Interviewer: The target is an endonuclease/exonuclease/phosphatase domain-containing protein from Alphaproteobacteria.

Target sequence: MTASLMSGAPFRVLSWNLLRWDGASLEDILTVIRSENPDVVLMQEAQEPVDVLPEILGGYYDRIPLPGRPHGTACWSRLPFTQPPSFCHLPRGLMVKRTAQILDFGNFSLANVHLSHGQILNRRQLRSLTANMHRRAVIMGDFNLVGPVLLPGFHDVGPREKTHRMLDRLPLRLDRCLVRGVNRLEAKALPRFGSDHRPISVTLRLNP

Starting minibinder: MLKIIVKLEKKGEISEEEEKELEEFLEDRIFPQIGIAIDAYKYLSDDEPGEWSLTSKEKDIFEKFGVKGELIITIEKEK

Modelled complex:
């Protein structure tokens, strides 16, 4: 049996909106990964240059562009997926299409999200997503949400620091981590690098 | 009070491909800031009000598309 996420073993997930226009470079991404030593990396607004990550780091990788865009959600994992990460269509707002990427590790699910702003649409997107997830579930990424998150059965366990500076001056906590059937051991927001989002890092442990 | 000023002034010709990318930039980067500002106005206390505008990076991106862009968002709540 390969070393995988066994019940009780801690694992670390890093999430970062890389920012399509003048955002984080590949070097920025590698610096953060090497410093944090995560087991899984979730990226939003990821473009083609990050596709080299498995060649550099080994492991498993997938990127799913938004329809009609060069960017999308991407993930890297030290551990194998039970099946290729899936594309989850989310309820749409008027202008911007949003999706989620669902990673299945067998004994838990992890969703990489880039959600819409607006409390009502955001709640619909989250509810839509849970139908396709394991009883042990993690939803992590850029929630684009200013107010409280409301999703039955989930707890917001991500770092409490503000992670984004909209328009240069308004620091916002847009990057979050919700869990069901999973305990948070540690959560932190890292310094800002090439993106206007800070990377967030959580250390988790599956419930028995 | 929530006040939002958006001014876009075309300064030159751009190709169809540049125009498409400008539309994507507006849709994916700029207009969502307005939505987030509306949410912030509903949720923020007086401790968080302020005025903000485009970042230097965002201004540079508009200039790439031959556009002089302004976005000014002011949030004030009466106490």
């Amino acid at each position: 049996m390969t070393a995988s996420l066994m019940s009780g073993a801690p694992f670390r997930v890093l999430s970062w909106n890389l920012l399509r226009w003048d955002g984080a470079s590949l070097e920025d991404i590698l610096t953060v990964i090497r410093s944090e030593n995560p087991d899984v990396v979730l990226m939003q607004e990821a473009q083609e240059p990050v596709d080299v990550l498995p060649e550099i780091l080994g492991g498993y990788y997938d990127r799913i562009p938004l329809p009609g865009r060069p960017h999308g959600t991407a993930c890297w994992s030290r551990l194998p997926f039970t099946q290729p990460p899936s594309f989850c269509h989310l309820p749409r707002g008027l202008m911007v299409k949003r999706t989620a990427q669902i990673l299945d590790f067998g004994n838990f699910s992890l969703a990489n999200v880039h959600l819409s702003h607006g409390q009502i649409l955001n709640r619909r997107q989250l509810r839509s997503l849970t139908a396709n997830m394991h009883r042990r579930a993690v939803i992590m990424g850029d929630f684009n949400l200013v107010g409280p998150v409301l999703l039955p059965g989930f707890h917001d366990v991500g770092p409490r620091e503000k992670t984004h500076r909209m328009l240069d001056r308004l620091p916002l906590r847009l990057d979050r981590c919700l869990v069901r059937g999973v305990n948070r051991l540690e959560a932190k927001a890292l310094p800002r690098f090439g993106s206007d989002h800070r990377p967030i890092s959580v250390t988790l442990r599956l419930n028995p | 009070m929530l006040k939002i000023i958006v001014k876009l002034e075309k300064k030159g010709e751009i190709s169809e491909e540049e125009e498409k990318e400008l539309e994507e930039f507006l849709e994916d980067r700029i207009f969502p800031q307005i939505g987030i500002a509306i949410d912030a106005y509903k949720y923020l206390s007086d401790d968080e009000p302020g005025e903000w505008s485009l970042t230097s990076k965002e201004k540079d991106i508009f200039e790439k598309f031959g556009v002089k862009g302004e976005l000014i968002i002011t949030i004030e709540k009466e106490k």

Designer: Every structure and binding outcome here is computed by a model, not measured.

Interviewer: Does changing the binder's glutamate 58 to glutamine and leucine 71 to tryptophan cost any binding?

Designer: Yes, predicted binding falls, so the starting design stays. Binder Leu71 rests against target Leu167, whereas tryptophan finds no lasting contact. Binder Gln33 also loses that leucine, and position 58 only grazes it either way.

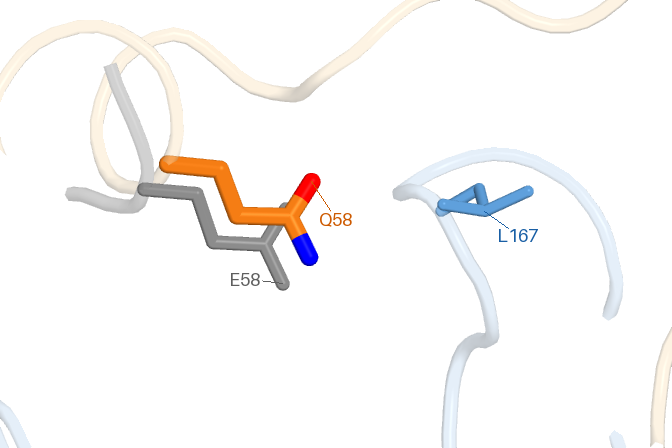
Glutamate 58 to glutamine near target Leu167, with the old side chain gray, the new orange and target residues blue. In every panel, a dashed line is a polar contact in that particular model; the text follows the consensus of the predictions, so the two can differ.

Interviewer: Is aspartate 28 to glutamate with glutamine 33 to asparagine better, worse or the same?

Designer: Better in the prediction, and both carry forward. Binder Glu28 keeps the salt bridge to target Arg69, adds one to Arg20 and hydrogen-bonds to His71, plausibly through its longer reach. The shorter binder Asn33 keeps target Met166 but loses Leu167.

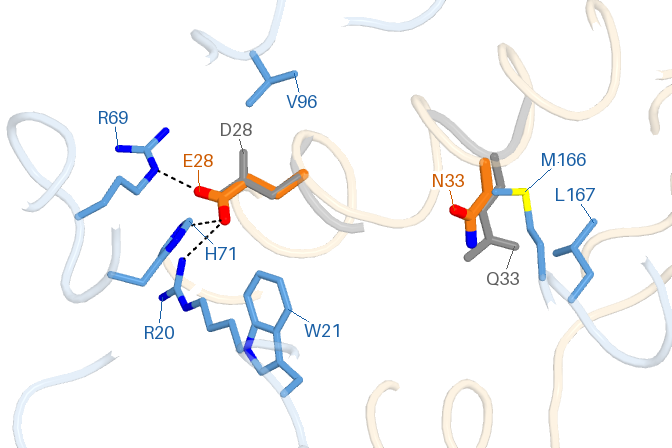
Aspartate 28 to glutamate and glutamine 33 to asparagine, with target Arg20, Arg69, His71 and Met166.

Interviewer: Keep or cut asparagine 33 to isoleucine, glutamate 58 to glutamine and isoleucine 73 to phenylalanine?

Designer: Cut; modelled binding is far worse. Both new hydrophobic side chains gain packing against target Leu167, while binder Arg29 and Asp39 switch partners. The contacts don't readily explain the drop.

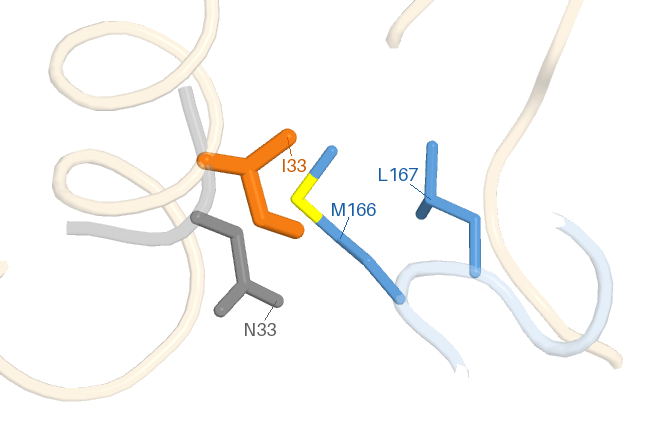
Asparagine 33 to isoleucine, with target Met166 and Leu167.

Interviewer: With proline 32 to tyrosine, isoleucine 36 to proline and tryptophan 52 to serine, is the binder less sticky?

Designer: Yes, far less, by prediction, and its placement is uncertain. Proline may disrupt the helix where binder Ile36 meets target His117, Asn144 and Met166, while serine offers little of tryptophan's packing surface.

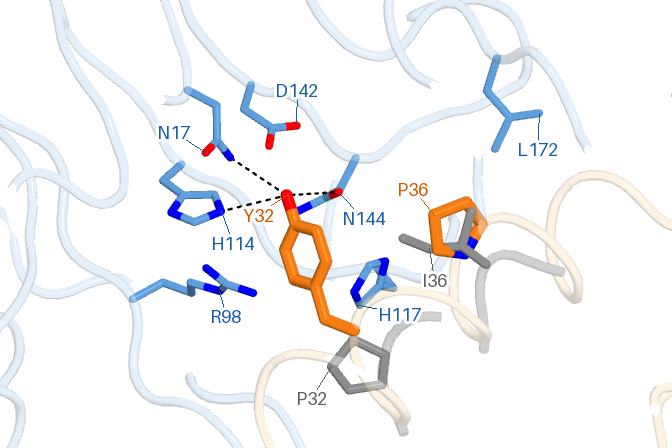
Isoleucine 36 to proline and proline 32 to tyrosine, with target Arg98, His117 and Asn144.

Interviewer: Do proline 32 to lysine, asparagine 33 to alanine, glycine 35 to lysine and alanine 40 to valine raise, lower or preserve binding?

Designer: They sharply lower predicted binding, leaving no reliable arrangement. Two lysines near target His117, one also near Arg98, may bring unwelcome positive charge.

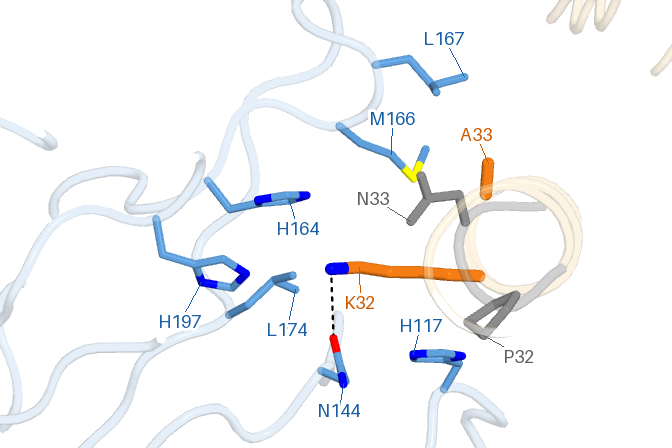
Proline 32 to lysine and asparagine 33 to alanine, with target His117 and Met166.

Interviewer: Before I order phenylalanine 25 to leucine, glutamate 27 to leucine, asparagine 33 to histidine and alanine 40 to serine, do they hurt?

Designer: Yes, expected binding suffers badly, and the new contacts are unclear. Binder Glu27's salt bridge to target Arg69 and binder Phe25's aromatic packing against target Trp21 are plausible losses.

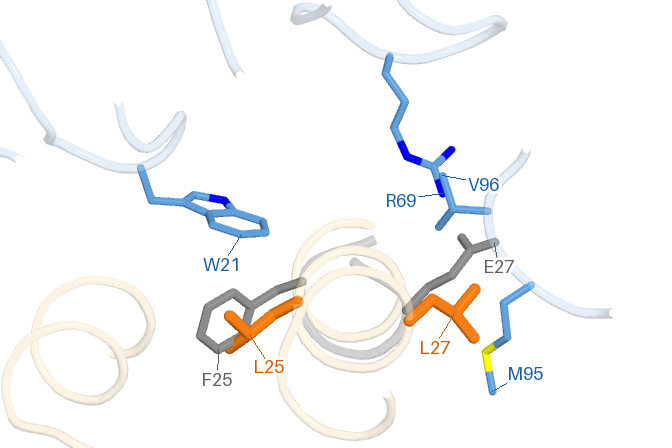
Glutamate 27 and phenylalanine 25 each to leucine, with target Trp21, Arg69 and Val96.

Interviewer: Is there a cost to glutamate 28 to glutamine with phenylalanine 31 to histidine?

Designer: Yes, a large predicted one, with no dependable placement. Glutamine keeps glutamate's length but cannot form salt bridges with target Arg20 and Arg69. Histidine may also suit target Met95 less than the greasier phenylalanine.

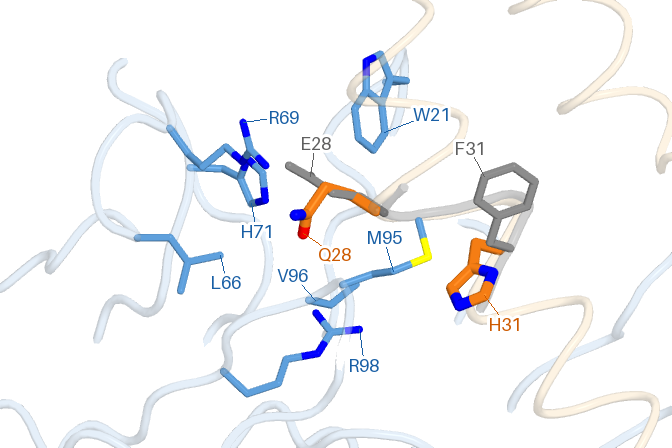
Glutamate 28 to glutamine and phenylalanine 31 to histidine, with target Arg69, His71 and Met95.

Interviewer: How do lysine 20 to asparagine, phenylalanine 25 to isoleucine, glutamate 28 to threonine and glutamate 58 to tyrosine compare with the best design so far?

Designer: Far worse, as modelled, and the fit is unresolved. Threonine lacks the reach and charge that binder Glu28 offers the target's arginines, and two beta-branched residues may weaken the helix.

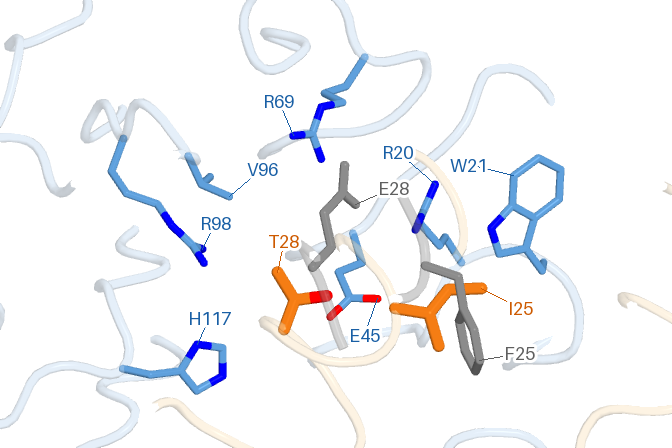
Glutamate 28 to threonine and phenylalanine 25 to isoleucine, with target Arg20, Trp21 and Arg69.

Interviewer: What's your call on glutamate 21 to aspartate, glutamate 27 to glutamine and alanine 40 to leucine?

Designer: Cut; computed binding worsens greatly. Binder Asp21 gains a salt bridge to target Arg20, but binder Gln27 manages only a hydrogen bond to target Arg69, and binder Phe31 leaves target Met95. Those losses may outweigh the gains.

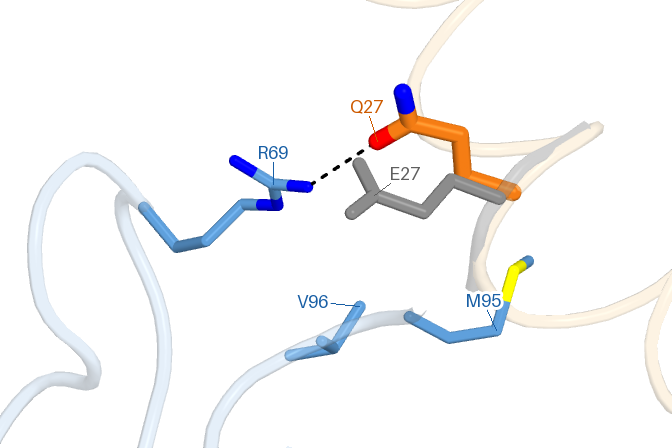
Glutamate 27 to glutamine, with target Arg69, Met95 and Val96.

Interviewer: Does stickiness drop with glutamate 24 to leucine, phenylalanine 25 to leucine, glycine 35 to histidine and isoleucine 36 to methionine?

Designer: Yes, steeply in the prediction, which cannot place this mutant reliably. Losing binder Glu24's salt bridges to target Arg20 and Arg69 is one possible cause.

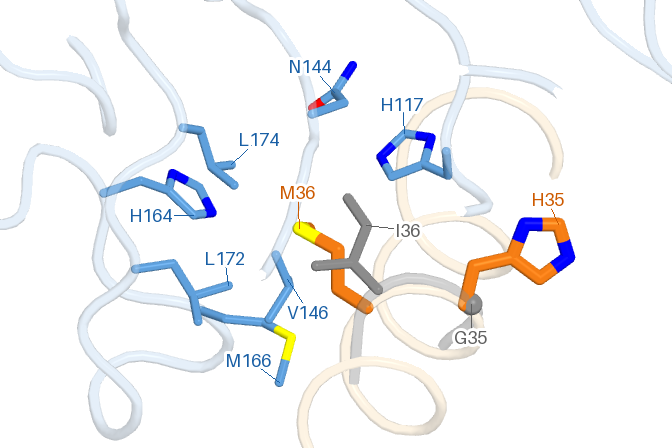
Isoleucine 36 to methionine and glycine 35 to histidine, with target His117, Met166 and Leu172.

Interviewer: Which way does binding go with glutamate 24 to arginine, glutamate 28 to arginine and glutamate 58 to aspartate?

Designer: Predicted binding plunges, with no trustworthy bound structure. Binder positions 24 and 28 both face target Arg20 and Arg69, so reversing their charge probably turns attraction into repulsion.

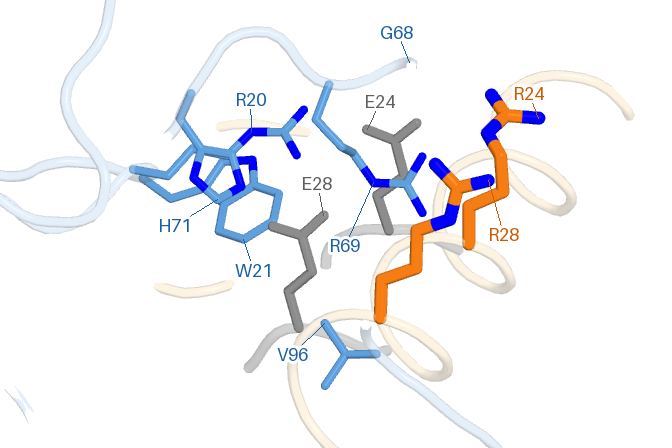
Glutamates 24 and 28 to arginine, overlaid on the earlier pose, with target Arg20 and Arg69.

Interviewer: Would it hurt to order proline 32 to glutamine, alanine 40 to phenylalanine and isoleucine 61 to lysine?

Designer: Yes, modelled binding suffers heavily, and the geometry is uncertain. Phenylalanine may be too bulky beside target Val146, and lysine puts a charge where binder Ile61 lies against target Trp21.

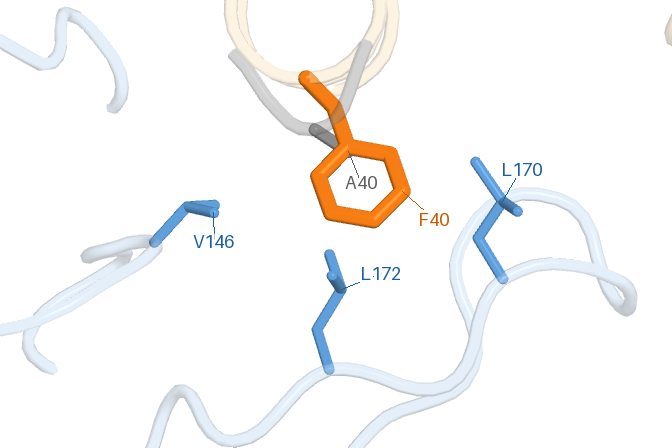
Alanine 40 to phenylalanine, with target Val146, Leu170 and Leu172.

Interviewer: Do glutamate 28 to aspartate, arginine 29 to isoleucine and tyrosine 43 to histidine cost anything?

Designer: Yes, much predicted binding is lost, and no clear arrangement emerges. The mutant shortens the acid again and may sacrifice binder Arg29's packing against target Leu19 and binder Tyr43's against target Val146.

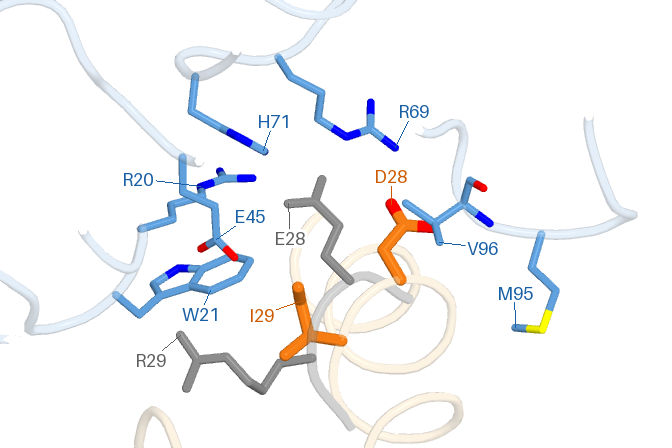
Glutamate 28 to aspartate and arginine 29 to isoleucine, overlaid on the earlier pose, with target Arg20, Trp21 and Arg69.

Interviewer: Are isoleucine 36 to methionine, tryptophan 52 to leucine and phenylalanine 65 to tyrosine better, worse or the same?

Designer: Better, as computed, and all three carry forward. Flexible binder Met36 trades target Asn144 for Leu172, while binder Leu52 retains target Arg169 and Leu170. Binder Tyr65 gains a hydrogen bond to target Trp21, presumably through its hydroxyl. Any of them could contribute.

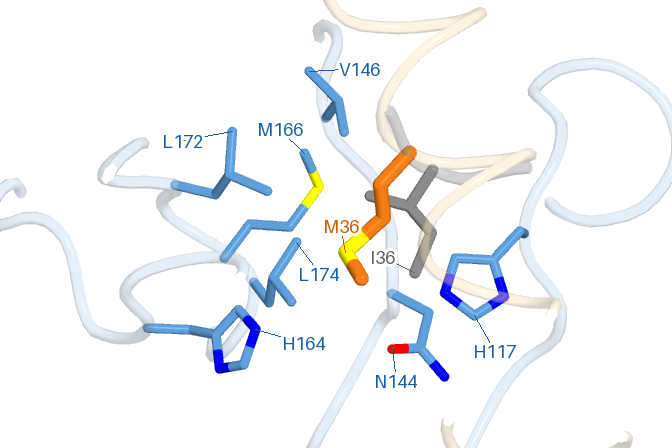
Isoleucine 36 to methionine, with target His117, Asn144, Met166 and Leu172.

Interviewer: Keep, cut or indifferent on alanine 40 to valine, aspartate 47 to glycine and isoleucine 75 to methionine?

Designer: Indifferent; expected binding is about level, so none carries forward. Binder Val40 nestles against target Val146, Leu170 and Leu172, but binder Leu44 loses that target valine, perhaps offsetting the gain. The other two positions make little or no contact.

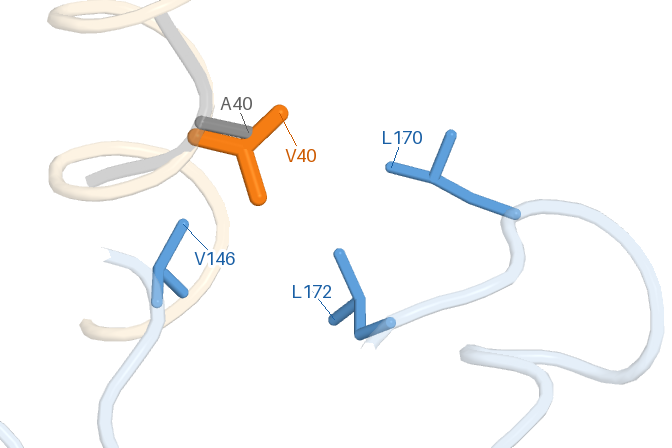
Alanine 40 to valine, with target Val146, Leu170 and Leu172.

Interviewer: With proline 32 to glycine, glycine 35 to methionine, alanine 40 to valine and isoleucine 72 to glutamate, is the binder less sticky?

Designer: No, it is predicted to be stickier, and all four carry forward. Target His117 now hydrogen-bonds to binder Gly32's backbone and touches binder Met35; removing proline's ring may let the helix settle there. Binder Val40 meets target Leu170, while position 72 has no lasting contact. The credit can't be divided.

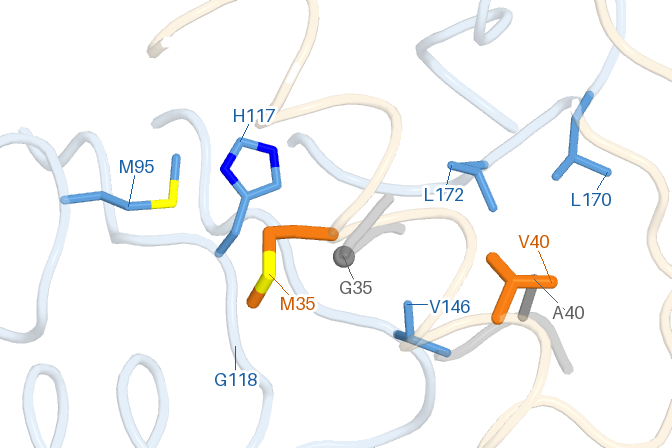
Alanine 40 to valine and glycine 35 to methionine, with target His117, Val146 and Leu170.

Interviewer: Do lysine 42 to aspartate and glutamate 58 to asparagine raise, lower or preserve binding?

Designer: They greatly lower modelled binding. Neither position engages the target much, so direct contacts don't explain it, though binder Tyr43 loses target Gln119 and binder Leu52 loses target Arg169.

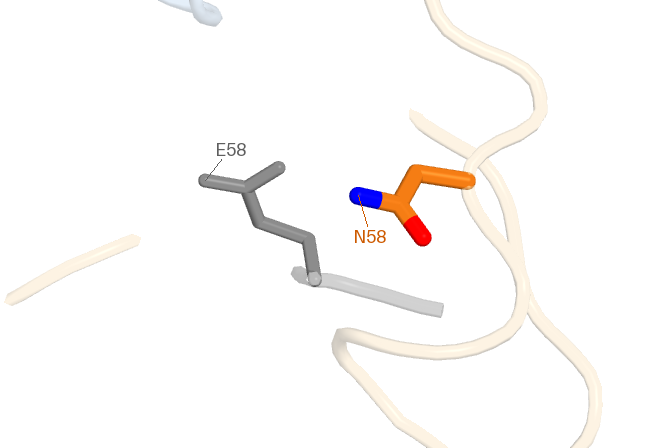
Glutamate 58 to asparagine, with the old binder overlaid on the new pose and no target residue near enough to draw.

Interviewer: Before I order glycine 32 to tyrosine, asparagine 33 to isoleucine, glutamate 51 to tryptophan and leucine 52 to methionine, do they hurt?

Designer: Yes, predicted binding suffers severely, and the binder's position is doubtful. Tyrosine may crowd target His117, and the other changes could disturb the fit along target Met166 through Leu170.

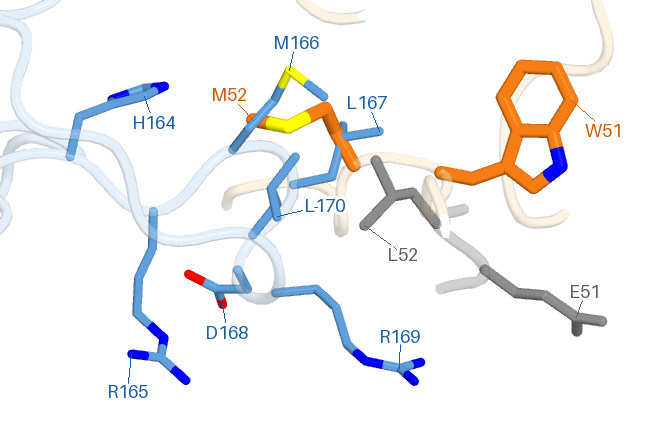
Leucine 52 to methionine and glutamate 51 to tryptophan, overlaid on the earlier pose, with target Leu167, Arg169 and Leu170.

Interviewer: Which design is best overall?

Designer: The one carrying Glu28, Gly32, Asn33, Met35, Met36, Val40, Leu52, Tyr65 and Glu72. It is predicted to bind far better than the start, with a confidently modelled interface.

Final sequence: MLKIIVKLEKKGEISEEEEKELEEFLEERIFGNIMMAIDVYKYLSDDEPGELSLTSKEKDIFEKYGVKGELEITIEKEK

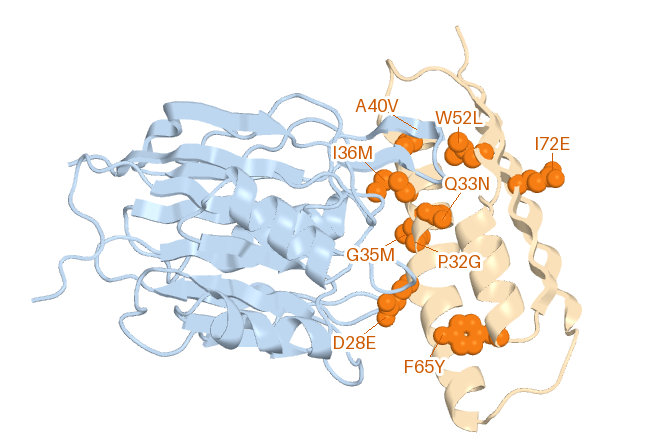
The final complex, with the target pale blue, the binder pale orange and side chains that differ from the start as orange spheres.

Interviewer: What does this target want from a binder?

Designer: The predictions favor glutamates at binder positions 24, 27 and 28, facing the positive patch formed by target Arg20 and Arg69. Target Trp21 takes hydrophobic packing from binder Phe25 and Ile61, plus a hydrogen bond from binder Tyr65. Around target His117, they favor glycine at binder position 32 and flexible methionines at 35 and 36. Modest hydrophobic side chains, binder Val40 and Leu52, cover target Leu170.

They argue against neutralizing or reversing those glutamates, losing the aromatic ring at binder position 25, large side chains at 32 or 40, and proline at 36. Because the changes come in groups, each single-position preference remains an inference.